# Reading a nanobody's interface with a STAS domain

The starting design is a 113-residue nanobody (VHH) that sits against a largely helical surface of a putative STAS domain-containing protein from Methylophilaceae. Every structure and outcome here is a computed prediction, not a laboratory measurement.

Target sequence: MAQINKSDSRWDIDGDITIAQTQALLVEGNTMPMSGSLLIDFSKVSHVDTASISLMFEWLRQAQDKKCDLRFSNFPKNLLSLLALYGVTDLIPSN

Starting design: QVQLVESGGGLVQPGRSLRLSCAASGYISSIDAVAWYRQAPGKQRELVASIFPFGVTGYADSVKGRFTISRDNGKNTVYLQMNSLKPEDTAVYYCNVPEKDYWGQGTQVTVSS

The two are predicted to dock like this:
């Protein structure tokens, strides 16, 4: 399972970001405002697959529409590997 | 195991269009991301475009606005629409599922007057 723990200017993702969880995370994120700056932290993420990349791009699209400065932090090593395999590391703003 | 077969390459004049297809034979999951790469003679293979679950796409800067990647899940096929082709686009084009290291044999695209 996965969930978003929201605090000021920060979402902490807890759990797995795989295809099974992606739609639930999108629905949960849609209940939360994006404005100003937002940091999405992956330090508690357990498992990832290519759906994780899809989720990140969708959140980036939403942030661009809403003029939100979105960045990501603390990627697990396997997510970094997936980003490199698909050649999209430079498209993901991170700390 | 998945076998990937590229098709649609050929010789075209600059400014023309081609549509490449990548058909999967065997097992391919709807959750797999698919990418197109290209390799020109004497150069390293480079990413061209990628498509992720739920239709999210990415493109190399050199092809943005000219190329479109798309996916037909009903046909288990990924397409690369290449418009406004330039001689610099000449290469062998490969489709691939990078997470699973599945590659096709490639299709040649040659853009020349």
């Amino acid at each position: 399972m996965a969930q978003i723990n929201k605090s000021d200017s920060r979402w902490d993702i807890d759990g797995d970001i795989t295809i099974a969880q992606t739609q639930a995370l999108l629905v949960e994120g849609n209940t939360m405002p994006m404005s100003g700056s937002l940091l999405i932290d992956f330090s508690k993420v357990s498992h990832v697959d290519t759906a994780s990349i899809s989720l990140m791009f969708e959140w980036l699209r939403q942030a661009q529409d809403k003029k939100c400065d979105l960045r990501f932090s603390n990627f697990p090593k396997n997510l970094l590997s997936l980003l490199a395999l698909y050649g999209v590391t430079d498209l993901i703003p991170s700390n | 195991q998945v076998q990937l077969v590229e098709s649609g390459g050929g010789l075209v004049q600059p400014g023309r269009s081609l549509r490449l297809s990548c058909a999967a034979s065997g097992y391919i999951s709807s959750i797999d991301a698919v990418a197109w790469y290209r390799q020109a003679p004497g150069k390293q293979r480079e990413l061209v475009a990628s498509i992720f679950p739920f239709g999210v796409t990415g493109y190399a800067d050199s092809v943005k606005g000219r190329f479109t990647i798309s996916r037909d899940n009903g046909k288990n096929t990924v397409y690369l629409q290449m418009n406004s082709l330039k001689p610099e686009d000449t290469a062998v084009y490969y489709c691939n599922v990078p997470e699973k290291d599945y590659w096709g044999q490639g299709t040649q695209v040659t853009v020349s007057s």

Numbering runs sequentially along each chain rather than following an antibody scheme, and mutations are always in the binder.

In CDR1, I31 and A33 form backbone hydrogen bonds to target T50 and Y86, respectively. In CDR2, F52, P53, F54 and V56 cover a patch that includes target I19, I53, S54 and F57. In CDR3, P98 and E99 meet target L82, L85 and Y86. Framework L47 rests on target G87, and framework Y37 hydrogen-bonds to the backbone of target L85.

Each mutant is compared with the parent sequence, the best design so far.

## Mutant 1

Does S to M at position 30 impair predicted binding? Yes. This CDR1 serine has no stable contact with the target, yet the mutant cannot be placed confidently. The contacts do not explain the setback.

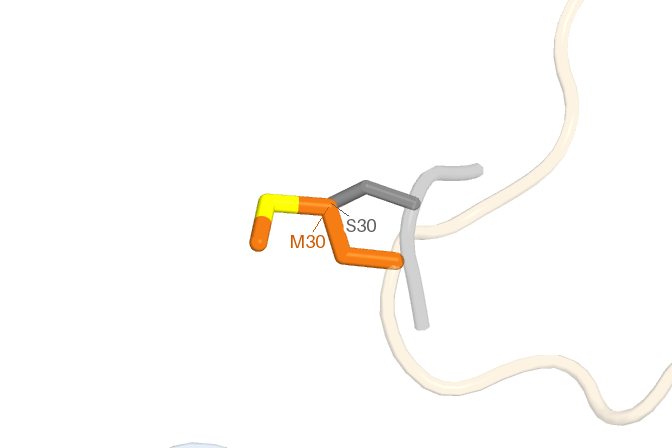
S to M at position 30, overlaid on the parent's pose with no target residue near enough to draw; close-ups show old side chains gray, new ones orange and target residues blue. In every panel, a dashed line is a polar contact in that particular model; the description keeps to bonds found in a majority of the models.

## Mutant 2

If the parent sequence acquires I to L at position 31, S to F at 50 and V to F at 56, which way does predicted binding move? Sharply downward. In the parent, I31 lies against target I19, S50 grazes target Y86 and V88, and V56 meets target S54 and F57. The mutant has no reliable pose. Two new rings may crowd CDR2, but no single mutation can be blamed.

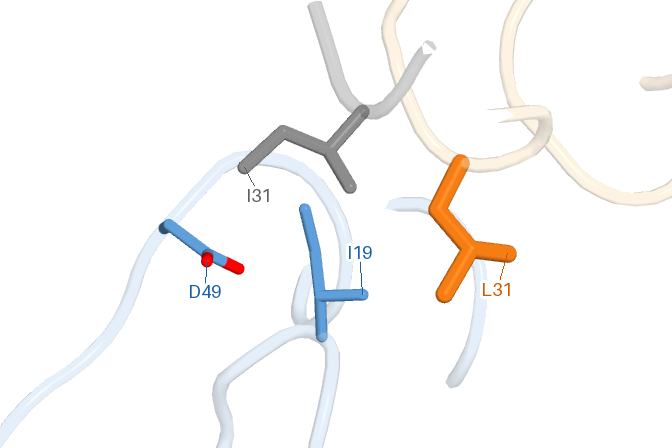
I to L at position 31, with target I19 and D49.

## Mutant 3

P to I at position 98: keep or toss? Toss; predicted binding worsens. The CDR3 proline rests against target L85 and Y86, while isoleucine leaves the placement uncertain. Both are nonpolar, so the ring's shape or backbone restraint may be what counts.

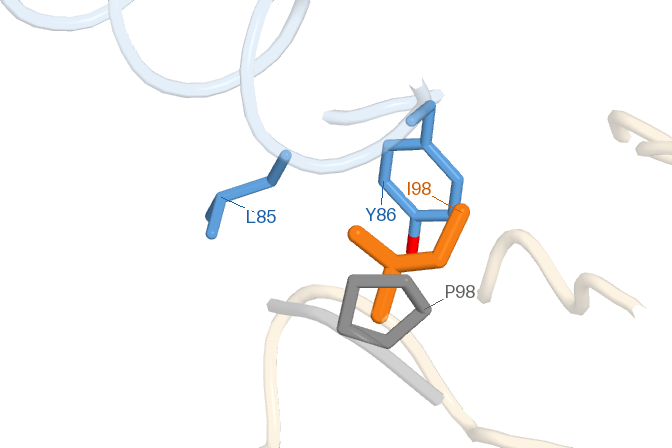
P to I at position 98, overlaid on the parent's pose, with target L85 and Y86.

## Mutant 4

Do S to M at position 30, S to P at 50 and G to A at 58 together impair predicted binding? No, they improve it, and this mutant becomes the parent sequence.

M30 makes no lasting contact, and P50 skims target Y86 and V88 as serine did. A58, in CDR2, gains a light touch on target V88 and L91, while binder Y37 loses its hydrogen bond to target L85. Proline and alanine may stiffen CDR2, though neither is tested alone. The methionine that fared worse by itself is carried along.

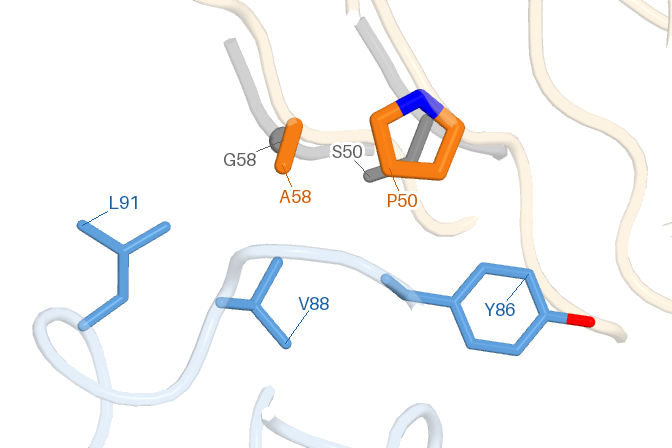
S to P at position 50 and G to A at 58, with target Y86, V88 and L91.

## Mutant 5

Suppose the parent sequence gains P to R at position 53: where does predicted binding go? Steeply downward. This CDR2 proline nestles against target T50 and A51, and its backbone hydrogen-bonds to target S54. Arginine yields no dependable pose, probably because a long, charged side chain fits poorly against these small residues.

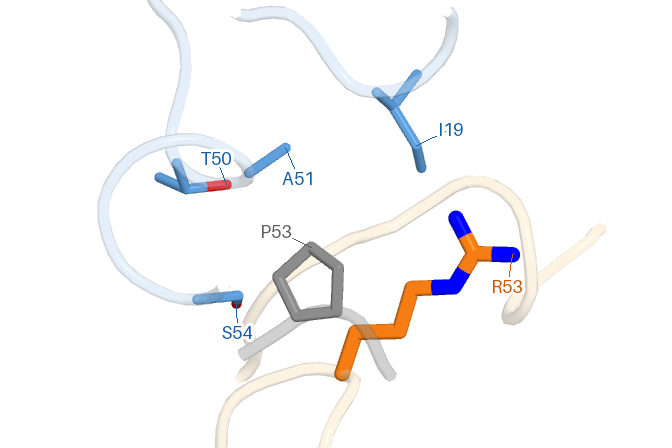
P to R at position 53, with target I19, T50, A51 and S54.

## Mutant 6

F to W at position 52: keep or toss? Toss; predicted binding is far worse. The CDR2 phenylalanine sits among target I53, Y86 and V88, a hydrophobic setting suited to its ring. With tryptophan the pose is unresolved, suggesting too little room for a double ring.

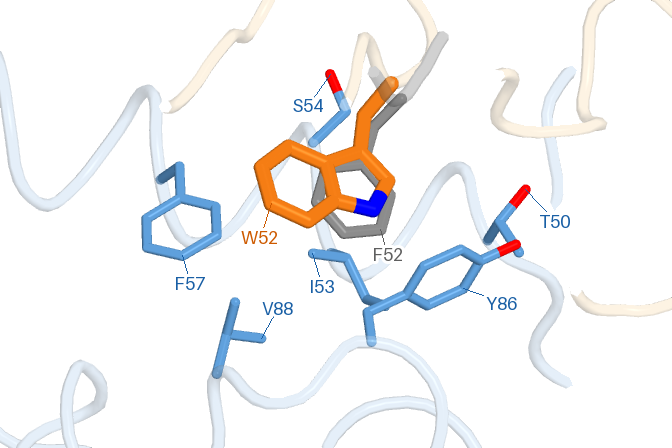
F to W at position 52, with target T50, I53, S54, F57, Y86 and V88.

## Mutant 7

Is F to V at position 52 predicted to impair binding? Yes, severely. No trustworthy pose emerges, and valine is probably too short to span target I53, Y86 and V88 as phenylalanine does. Hydrophobicity alone seems insufficient here.

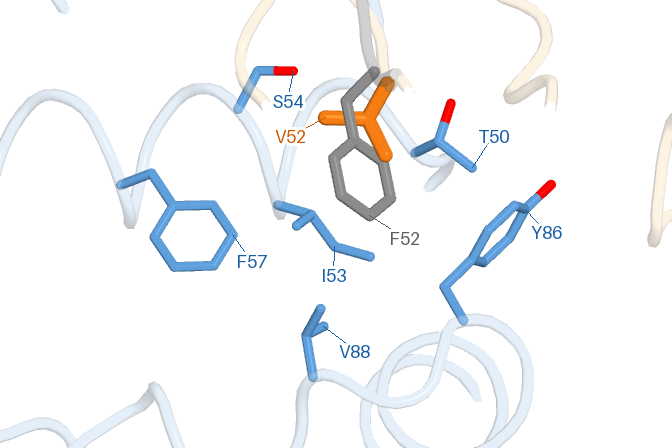
F to V at position 52, overlaid on the parent's pose, with target T50, I53, S54, F57, Y86 and V88.

## Mutant 8

With P to T at position 98, which direction does predicted binding take? Far downward. Proline's fit against target L85 and Y86 gives way to an uncertain pose. Like isoleucine, threonine removes the ring, and its hydroxyl may suit this nonpolar contact even less.

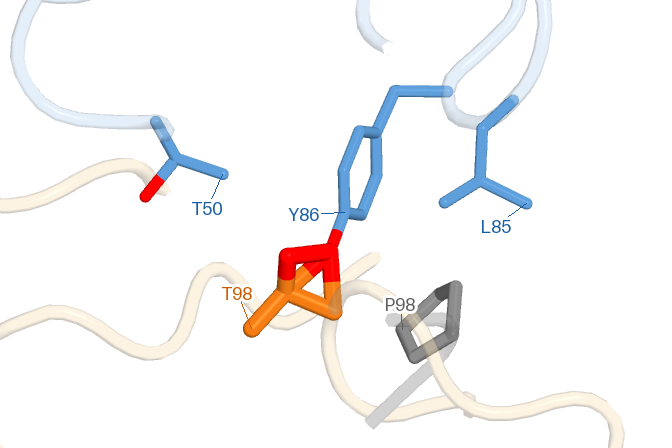
P to T at position 98, with target T50, L85 and Y86.

## Mutant 9

V to T at position 56: keep or toss? Toss; binding is predicted to worsen. Threonine still meets target S54 and F57, just as valine does. The two have nearly the same shape, so the likely cost is replacing a methyl with a hydroxyl beside the target's aromatic ring.

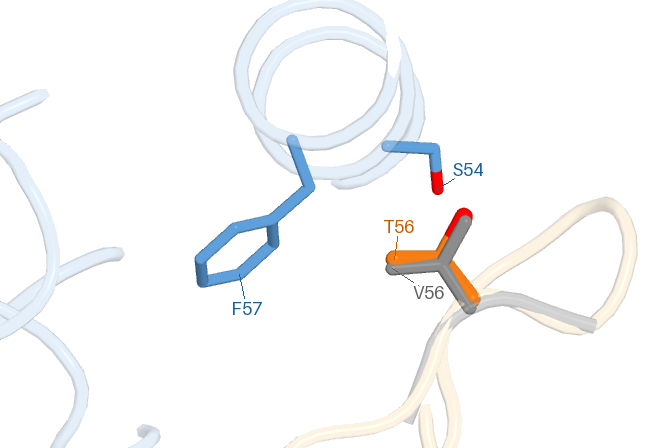
V to T at position 56, with target S54 and F57.

## Mutant 10

Do I to P at position 31, F to W at 52 and F to Y at 54 impair predicted binding? Yes, greatly. The parent's I31 hydrogen-bonds through its backbone to target T50, F52 occupies its hydrophobic site, and F54 covers target I19 and T22. The mutant has no credible pose. Tryptophan alone already does heavy damage, so the other mutations cannot be judged.

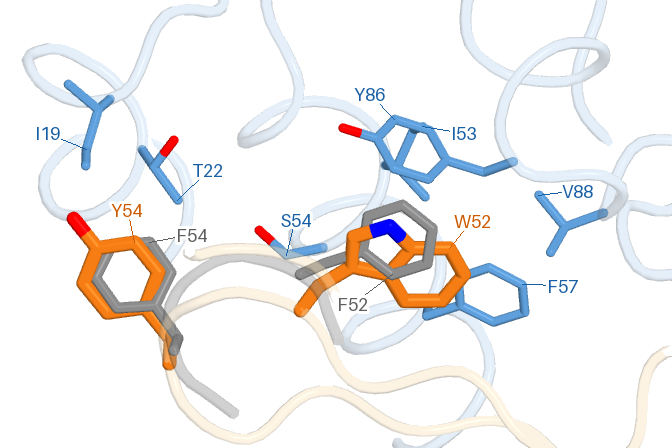
F to W at position 52 and F to Y at 54, with target I19, T22, I53, S54, F57, Y86 and V88.

## Mutant 11

If the parent sequence takes on P to F at position 53, how does predicted binding shift? Sharply downward. Proline's snug seat on target T50 and A51 gives way to an unsettled placement. Uncharged phenylalanine fares poorly just as arginine does, pointing to bulk or lost backbone restraint.

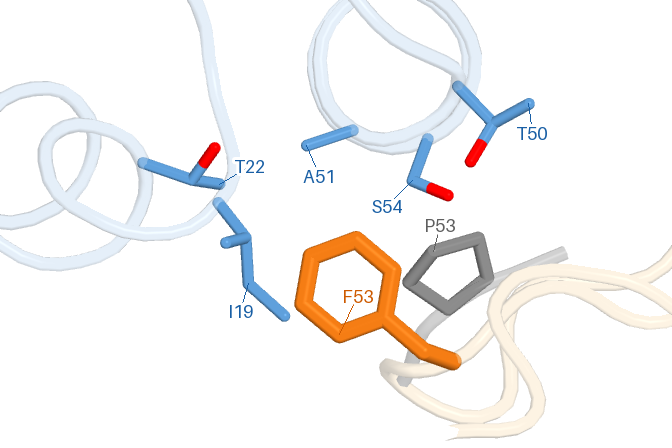
P to F at position 53, with target I19, T22, T50, A51 and S54.

## Mutant 12

P to R at position 53, V to A at 56 and A to P at 58: keep or toss? Toss; predicted binding falls a long way. The parent's CDR2 residues reach target A51, F57 and, lightly, L91, among others, but the mutant cannot be positioned reliably. Arginine alone is enough for such a drop, leaving the other effects unknown.

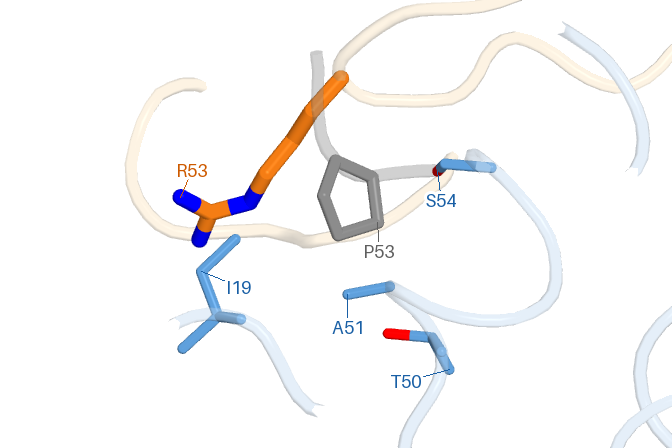
P to R at position 53, with target I19, T50, A51 and S54.

## Mutant 13

Does I to M at position 31 impair predicted binding? Yes, heavily. Isoleucine leans on target I19 while its backbone bonds to target T50; methionine produces no convincing pose. Branching next to the backbone may steady CDR1, a feature also missing from the leucine and proline tried in combinations.

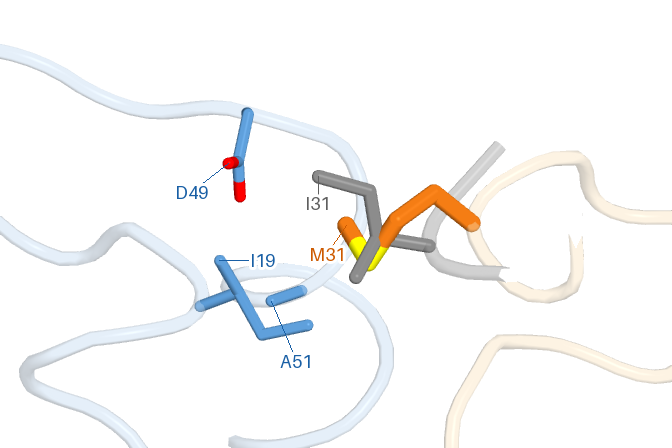
I to M at position 31, with target I19, D49 and A51.

## Mutant 14

Should the parent sequence acquire P to D at position 50, which way does predicted binding move? Upward, and this mutant becomes the parent sequence. Proline only brushes target Y86 and V88, whereas aspartate packs against Y86. A short polar side chain may suit the edge of that tyrosine, although no hydrogen bond is seen.

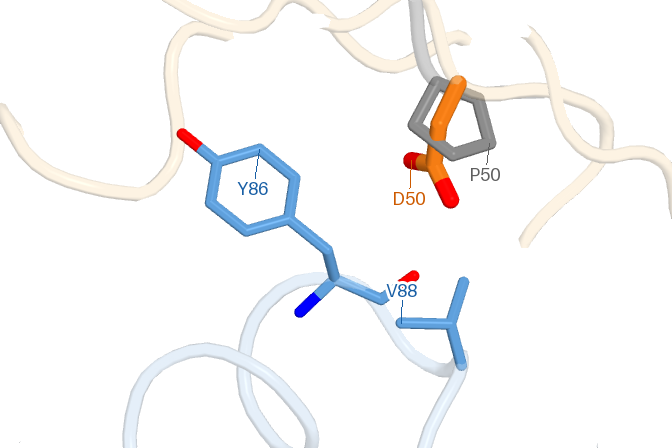
P to D at position 50, with target Y86 and V88.

## Mutant 15

E to F at position 99: keep or toss? Toss; predicted binding is much worse. The CDR3 glutamate lies along target L82 and Y86, and phenylalanine leaves the pose in doubt. Glutamate may offer its carbon chain to these residues while keeping its charge in water, an arrangement a bulky ring cannot copy.

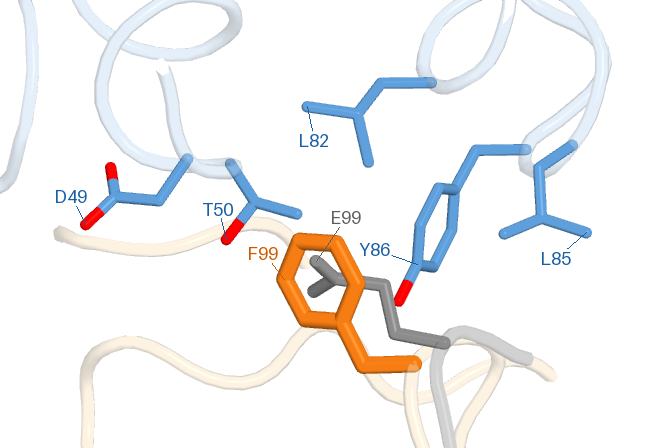
E to F at position 99, overlaid on the parent's pose, with target D49, T50, L82, L85 and Y86.

## Mutant 16

Is binding predicted to suffer from F to Y at position 52? Yes. Tyrosine keeps the contacts with target I53, F57 and Y86 but loses V88. The setback is milder than those seen earlier with tryptophan or valine, suggesting that the ring size fits but the hydroxyl is unwelcome.

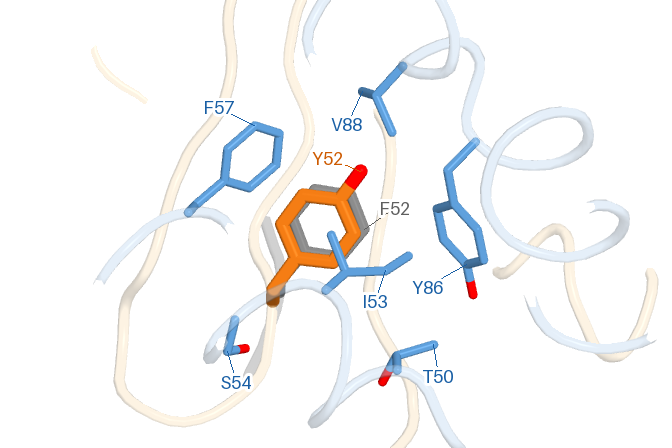
F to Y at position 52, with target T50, I53, S54, F57, Y86 and V88.

## Mutant 17

Given A to K at position 33, where does predicted binding head? Steeply downward. This CDR1 alanine tucks against target T50 and Y86, with a backbone hydrogen bond to the tyrosine. Lysine gives no secure placement, probably because so close an approach leaves no space for a long, charged chain.

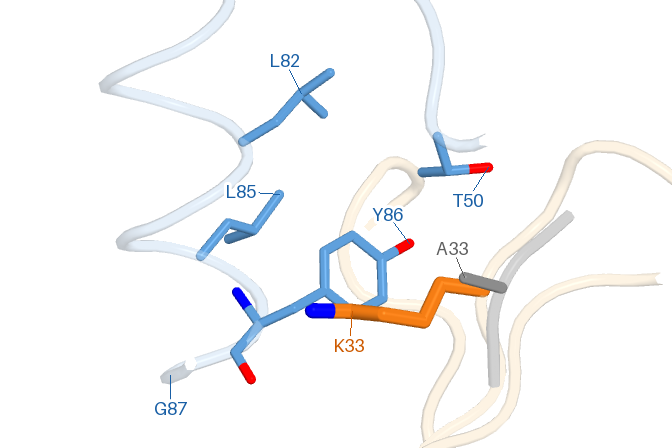
A to K at position 33, overlaid on the parent's pose, with target T50, L82, L85, Y86 and G87.

## Mutant 18

I to L at position 28: keep or toss? Keep; predicted binding improves greatly, making this the parent sequence. Neither residue at this CDR1 position touches the target consistently, and binder E99 loses its contact with target Y86. The contacts do not account for the gain, which may come from a change in loop shape.

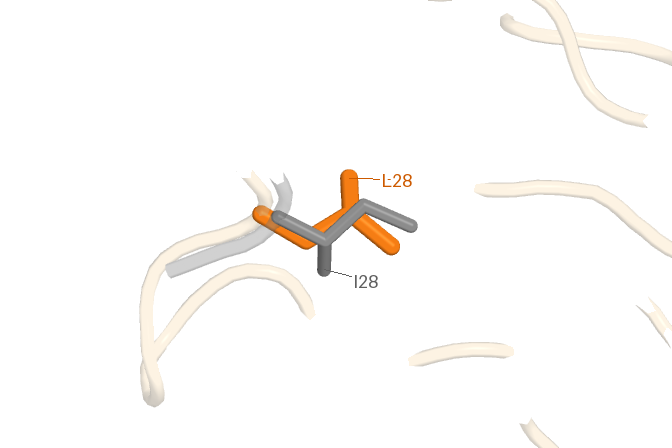
I to L at position 28, with no target residue near enough to draw.

## What the predictions favor

Mutant 18 is the best design overall, with a confidently modelled interface and predicted binding far better than the start's. It carries L28, M30, D50 and A58, and its M30 now reaches target I19.

Final design: QVQLVESGGGLVQPGRSLRLSCAASGYLSMIDAVAWYRQAPGKQRELVADIFPFGVTAYADSVKGRFTISRDNGKNTVYLQMNSLKPEDTAVYYCNVPEKDYWGQGTQVTVSS

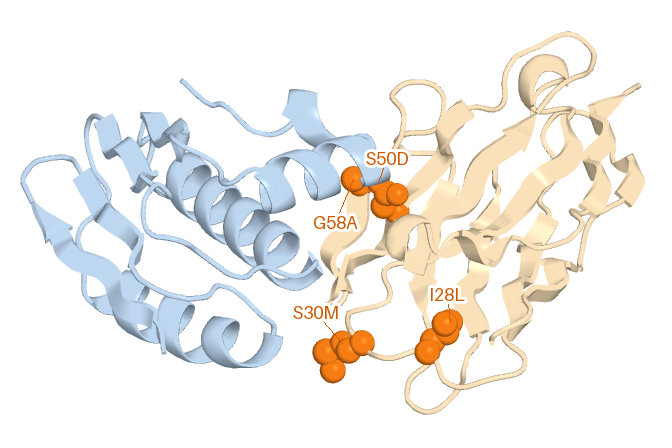
The final complex, with the target pale blue, the binder pale orange and side chains that differ from the start as orange spheres.

The predictions favor a closely fitted, mostly nonpolar interface. The binder needs phenylalanine at 52 for the hydrophobic site formed by target I53, F57, Y86 and V88, with valine beside it at 56. Isoleucine at 31, a small alanine at 33 and proline at 53 supply backbone hydrogen bonds to target T50, Y86 and S54, respectively. Binder P98 and E99 cover the helix bearing target L82, L85 and Y86, while F54, never varied alone, covers target I19 and T22.

Gains appear around this core, notably with aspartate at 50 beside target Y86 and leucine at 28 away from direct contact. The predictions argue against large side chains at 33 and 53, resizing F52, adding hydroxyls at 52 or 56, methionine at 31, phenylalanine at 99 and giving up proline at 98.